# Designing an antibody Fv against a Bacillota DUF192 domain-containing protein

Target sequence: MKIRNISKSNVLVKNGMLADNFFTRFKGLMGKKELKKGEALCIKPCKGIHTFFMRFNIDAVFINKKGKVCKIIKNLRPWKIAPYVKEAEMVIELPKGAVDEFMIEIGDKIVFRNL

Starting Fv, with heavy (HC) and light (LC) chains each numbered sequentially: VH: QVQLQQSGADLVRPGASVKLSCTASGFTDTEYHIHWVKQRPEQGLEWIGRIDLEDSDAKYAPKFQDKATLTADTSSNTAYLQLSSLTSEDTAVYYCGRLFEEASWGQGTTLTVSS VL: DIVMTQSQKLMSTSVGDRVSITCKASQIVNKFVAWYQQKPGQSPKPLIYLASNRHTGVPDRFTGSGSGTDFTLTINNVQSDDLADYFCLQDASTPYTFGAGTKLELK

Folding the sequences together gives this model.
Amino acid sequence: MKIRNISKSNVLVKNGMLADNFFTRFKGLMGKKELKKGEALCIKPCKGIHTFFMRFNIDAVFINKKGKVCKIIKNLRPWKIAPYVKEAEMVIELPKGAVDEFMIEIGDKIVFRNL
Amino acid sequence: QVQLQQSGADLVRPGASVKLSCTASGFTDTEYHIHWVKQRPEQGLEWIGRIDLEDSDAKYAPKFQDKATLTADTSSNTAYLQLSSLTSEDTAVYYCGRLFEEASWGQGTTLTVSS
Amino acid sequence: DIVMTQSQKLMSTSVGDRVSITCKASQIVNKFVAWYQQKPGQSPKPLIYLASNRHTGVPDRFTGSGSGTDFTLTINNVQSDDLADYFCLQDASTPYTFGAGTKLELK
Repeated sequence: MKIRNISKSNVLVKNGMLADNFFTRFKGLMGKKELKKGEALCIKPCKGIHTFFMRFNIDAVFINKKGKVCKIIKNLRPWKIAPYVKEAEMVIELPKGAVDEFMIEIGDKIVFRNL
Repeated sequence: QVQLQQSGADLVRPGASVKLSCTASGFTDTEYHIHWVKQRPEQGLEWIGRIDLEDSDAKYAPKFQDKATLTADTSSNTAYLQLSSLTSEDTAVYYCGRLFEEASWGQGTTLTVSS
Repeated sequence: DIVMTQSQKLMSTSVGDRVSITCKASQIVNKFVAWYQQKPGQSPKPLIYLASNRHTGVPDRFTGSGSGTDFTLTINNVQSDDLADYFCLQDASTPYTFGAGTKLELK
């Protein structure tokens, strides 16, 4: 799955994974060693995330029903519960530093290919 | 490849309003933005804003928030730039286009504001 | 607003030369810089996106480089057809902003 930010000059993710059922949404990135550059986990539906049993930090980008970035959490550490985001429909979990690398901002329009 | 056809040159009086059009054709993507750029004689280029043709969501440069109104007609793939309370400073060539990797610009519309 | 500074307003060169046009951002923009060519009476033509990627149909003699705040458009083997204005654009953060341009003319 490819993820683009059409409010910027970039493709955020070339190899996005989708978590859209109970088990994949619950599991998330638990037990993985890392997210490589160009990788992401998309969790849909989702209004909040946790990092229990995770082994690395992530950046989290919350997307509303209009496909707009509505919340950003940078450098989220393992063993945390992120704030609940009422307007969110999806969360993109990215490698730490991706928000700064791709200059992702609130209000950016995110589109998904091959969902 | 996207083609962008802009409305013809216009001569208007100070204090009036004008609505410039930009019709997109030939696109194969599902979603994109149309950007508007102002170029004054012997001046640089200024980004006015962009509009999402799918949902008519617009974003403006702060300088143009009270001057410009961006609208769209999704059925005709047409974006509009309305300029209000025209002054001589609004005399310029106005471009519409796509930016970033898929950049393509219209031919420009010359607007002359003269008494 | 991020200011894009092109320090040279006019450059004179000869056919076959190598020319480097510079652009400096007032803030870090990573690689979110584009380059445009504009000839008199024409709309801007896209040359480079993401600092170094050529748009389709742009000759290999045009190369872009840089990241962070310092960016360069290099034209190798300048042709008479390259007589134009050249603008950088930062597209990292709204409002997107252009450099004032560099006019390239042949001696």

All structures and shifts in binding described here come from computation, without experimental confirmation.

## The light-chain CDR3 loop

Problem: What does LC D91N do to the starting design?

Solution: Predicted affinity increases, making this variant the running best. The aspartate hydrogen-bonds to target S9, whereas asparagine bonds to the backbone of target K8. Its neutral amide may suit this spot better, although nearby packing also shifts.

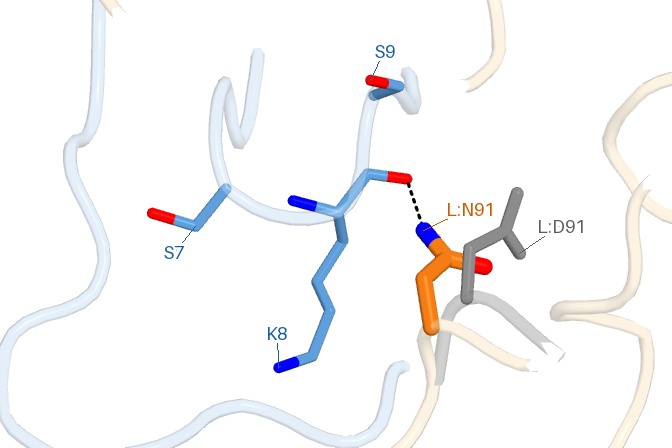
LC D91N near target S7, K8 and S9, with the old side chain gray, the new one orange and target residues blue. Throughout, dashed lines are the polar contacts of just the one model drawn; the discussion ignores those that don't recur across predictions.

Problem: How does adding LC S93R turn out?

Solution: It increases predicted affinity and is kept. Serine's hydrogen bond to target E105 gives way to packing against M103 and E105 and a bond to the M103 backbone. HC E31 also gains a salt bridge to target R113. Arginine's reach and bonding apparently outweigh its closeness to the positive target K8.

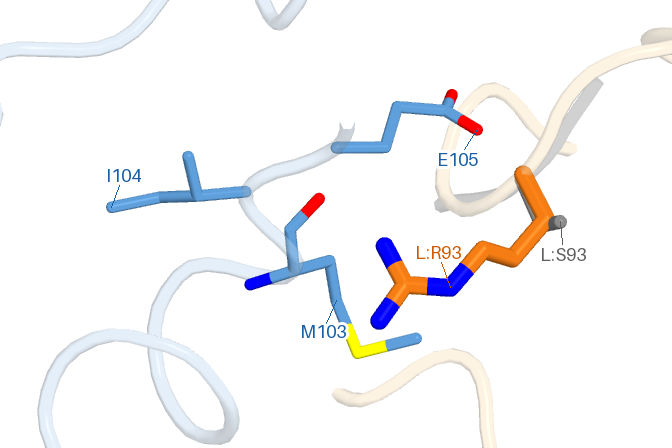
LC S93R beside target M103, I104 and E105.

## Heavy-chain CDR1 and CDR3

Problem: What follows from HC Y32K in CDR1?

Solution: Predicted affinity is about the same, so the running best stands. Tyrosine only grazes target I6, and lysine finds no lasting partner. Salt bridges from other residues to target R113 and K109 disappear without evident cost.

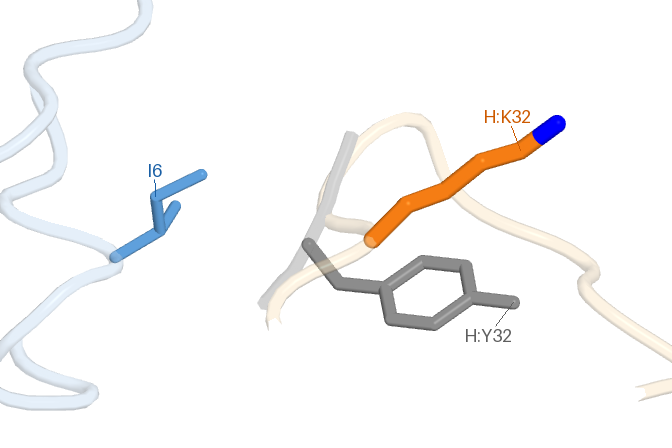
HC Y32K near target I6.

Problem: How does HC E101S in CDR3 compare?

Solution: Predicted affinity holds roughly level, and the edit is dropped. Glutamate pairs with target R4 and rests against S9, while serine merely brushes S9. The salt bridge may do little more than repay the cost of taking its charges out of water.

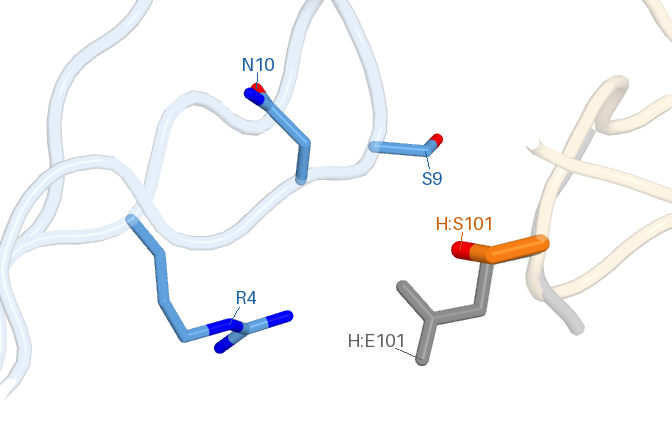
HC E101S with target R4, S9 and N10.

## Light-chain CDR3 and the two CDR1 loops

Problem: What happens with LC T94V?

Solution: Predicted affinity hardly moves, and threonine stays. Valine loses the hydroxyl's hydrogen bond to target E105 but keeps the bond made by its own backbone, suggesting that the hydroxyl is dispensable.

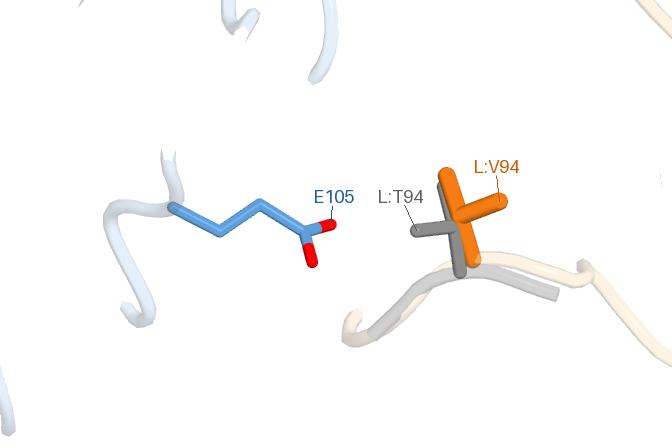
LC T94V beside target E105.

Problem: What is the effect of LC R93M?

Solution: Predicted affinity decreases, so arginine remains. Methionine still lies against target M103 but gives up the bond to its backbone and the packing with E105. A long side chain without a hydrogen-bond donor seems insufficient.

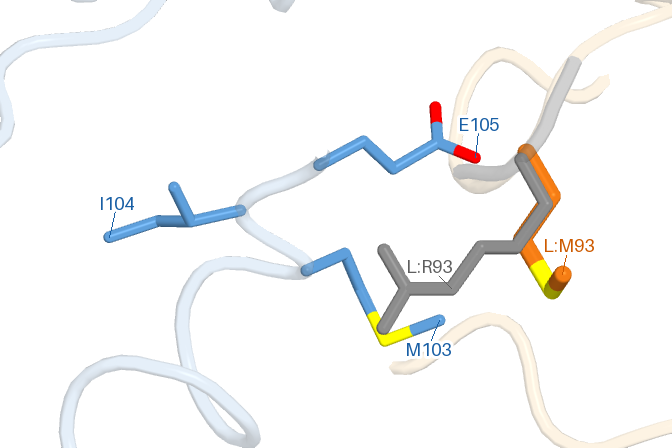
LC R93M with target M103, I104 and E105.

Problem: How does the HC E31D variant fare?

Solution: It leaves predicted affinity essentially unchanged and is set aside. The shorter acid trades packing with target V111 and the R113 salt bridge for contact with I6, so that bridge appears optional.

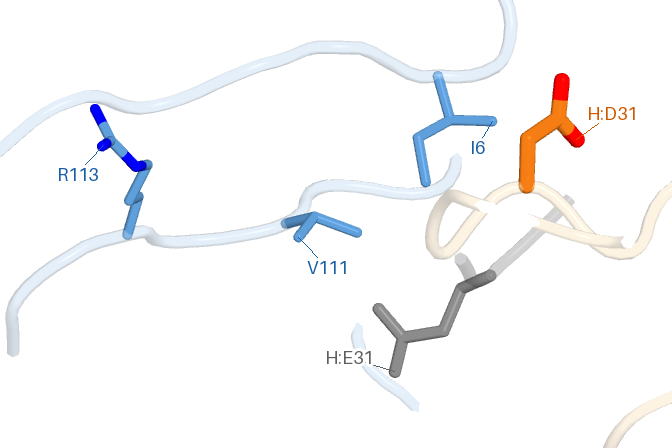
HC E31D among target I6, V111 and R113.

Problem: What comes of LC F32D + LC N91Q + LC R93V?

Solution: Predicted affinity decreases sharply, and all three edits are discarded. In the running best, LC F32 nestles against target K8, N10, F102 and M103, while LC N91 and LC R93 bond to the target backbone. The variant cannot be placed reliably, so its contacts are unknown. Replacing a well-packed ring with a charge is plausibly costly, but no edit can be blamed alone.

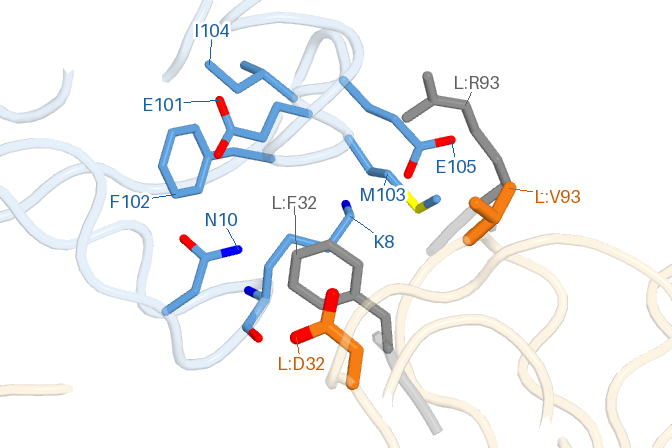
LC F32D + LC R93V near target K8, N10, F102, M103 and E105.

Problem: Where does LC Y96W lead?

Solution: It decreases predicted affinity, so tyrosine is retained. Tryptophan packs against target S7 but loses tyrosine's hydrogen bond to the S7 backbone, which may explain the decline. The salt bridge from HC E31 to target R113 also goes.

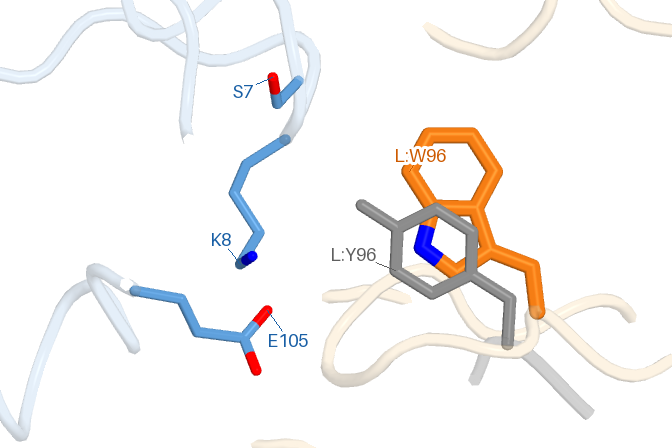
LC Y96W with target S7, K8 and E105.

Problem: What results from HC H33L?

Solution: Predicted affinity increases, giving a new running best. Histidine only skims target S7, K68 and K109, whereas leucine settles against I6 and K109, probably a better nonpolar fit. HC CDR2 gains packing and a salt bridge to target E105, although HC E31 loses its hold on target V111 and R113, and LC N91 its bond to the K8 backbone.

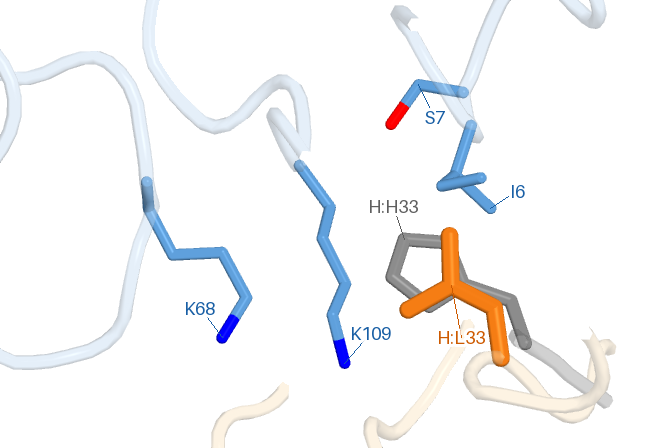
HC H33L among target I6, S7, K68 and K109.

## Heavy-chain CDR1 and CDR2 with the light-chain loops

Problem: What comes of HC L53P + LC L50F + LC N91Y?

Solution: Together they increase predicted affinity, and the variant becomes the running best. HC position 53 has no stable target contact before or after. LC L50 packs against target S9 and N10, while phenylalanine just grazes N10. LC position 91 exchanges hydrogen bonds with target S7 and K8 for packing against K8, and HC E31 regains target V111 and R113. The ring against K8 may help, but the edits' contributions cannot be separated.

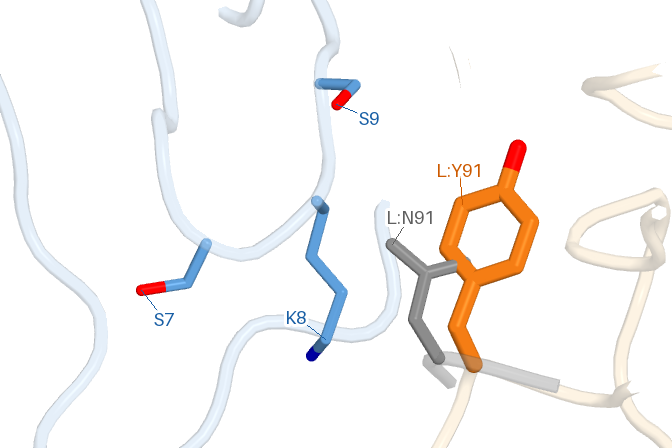
LC N91Y beside target S7, K8 and S9.

Problem: How does HC L33F + LC T94L + LC Y96G compare?

Solution: Predicted affinity decreases, and none of the edits is kept. Phenylalanine adds target K109 to its I6 and S7 contacts, and LC R93 gains a salt bridge to target E105. However, LC position 94 loses its E105 hydrogen bonds, glycine abandons target S7 and K8, and HC CDR2 loses contacts with target G107 and K68. Any of these losses could contribute.

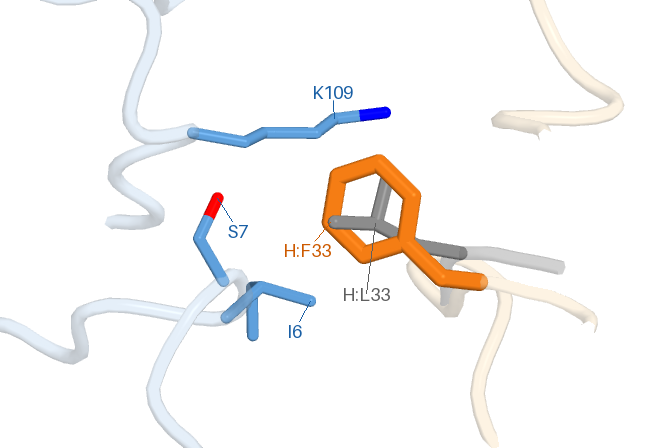
HC L33F with target I6, S7 and K109.

Problem: What does HC S56G in CDR2 do?

Solution: There is no appreciable change in predicted affinity, and serine stays. Neither residue engages the target consistently.

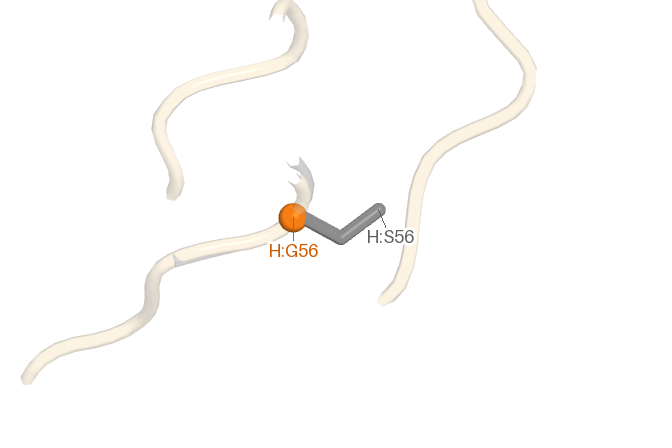
HC S56G, with no target residue near enough to show.

Problem: How does HC L33Y fare?

Solution: A large decrease in predicted affinity rules it out. Tyrosine keeps leucine's contacts with target I6 and S7, adds K109 and hydrogen-bonds to S7. Yet HC R50 loses its bond to the target G107 backbone, and HC D52 and HC D57 stop packing against target K68. The same losses accompany phenylalanine here, suggesting that a bulky ring disturbs CDR2.

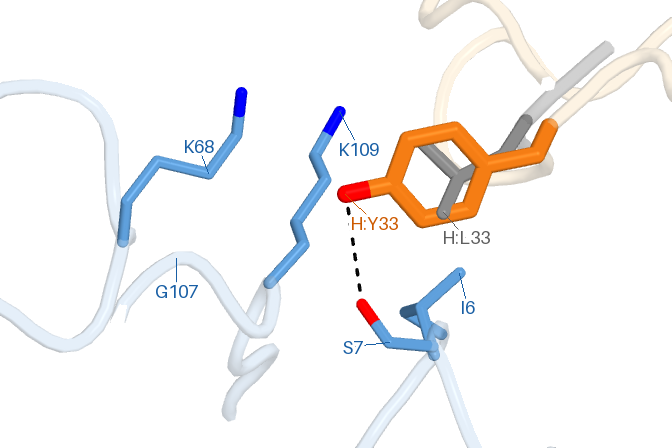
HC L33Y among target I6, S7, K68, G107 and K109.

Problem: What happens with LC A92E?

Solution: Predicted affinity decreases steeply, so alanine remains. It sits against target M103 and bonds through its backbone to target K8. No dependable bound structure emerges for the variant; possibly a larger, charged side chain fits poorly beside the methionine.

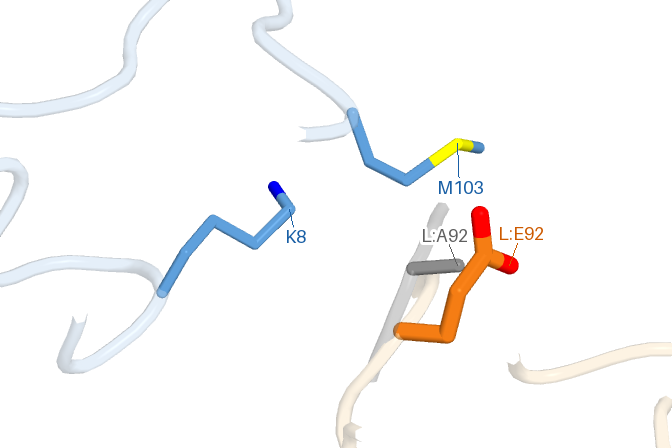
LC A92E near target K8 and M103.

Problem: What is the effect of LC F32Y?

Solution: Predicted affinity stays about level, and the edit is not adopted. The ring still meets target F102 and M103, but a hydrogen bond to N10 replaces packing against K8 and N10. HC E101 also loses its salt bridge to target R4. Either ring seems to serve.

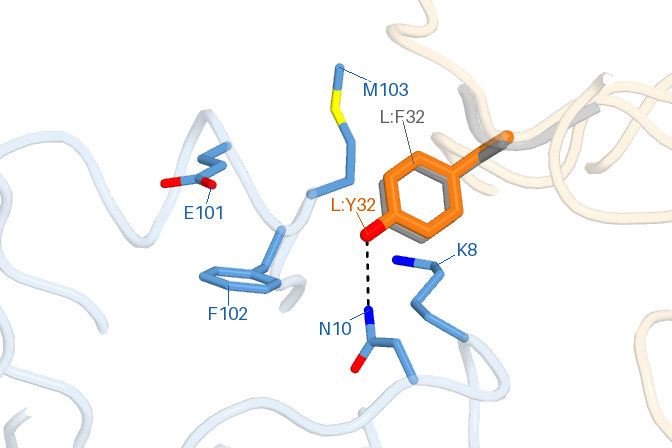
LC F32Y with target K8, N10, F102 and M103.

## The whole interface

The best design overall carries HC H33L + HC L53P + LC L50F + LC D91Y + LC S93R, and its predicted affinity is far above that of the start.

Final sequence: VH: QVQLQQSGADLVRPGASVKLSCTASGFTDTEYLIHWVKQRPEQGLEWIGRIDPEDSDAKYAPKFQDKATLTADTSSNTAYLQLSSLTSEDTAVYYCGRLFEEASWGQGTTLTVSS VL: DIVMTQSQKLMSTSVGDRVSITCKASQIVNKFVAWYQQKPGQSPKPLIYFASNRHTGVPDRFTGSGSGTDFTLTINNVQSDDLADYFCLQYARTPYTFGAGTKLELK

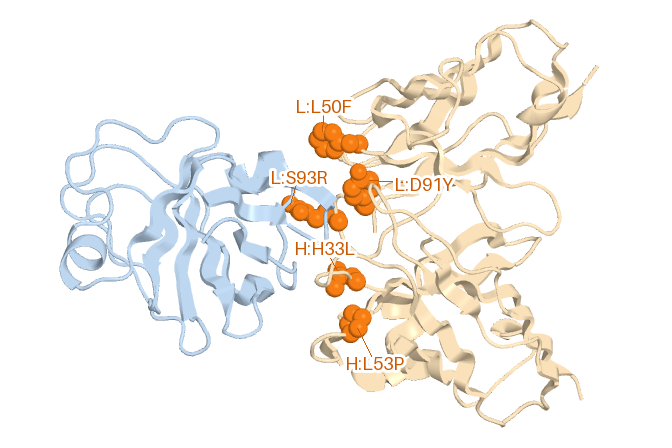
The final complex, with the target pale blue, the binder pale orange and side chains that differ from the start as orange spheres.

Around target K8, M103 and E105, the predictions favor an aromatic ring at LC 32, a small alanine at LC 92 and arginine at LC 93. Along target S7 and K8, they favor tyrosine at LC 96 for its bond to the target backbone. At LC 91, asparagine is preferred to aspartate, while tyrosine is supported only in combination with other edits.

On the heavy chain, they favor a compact, nonpolar leucine at HC 33 against target I6. The acids at HC 52, 54, 55 and 57 pair with target K68 and K109 in the model, though no variant tests them directly. HC 31, 32, 56 and 101 and LC 94 tolerate the single edits tried.

The predictions argue against bulky rings at HC 33, glutamate at LC 92, methionine at LC 93 and tryptophan at LC 96.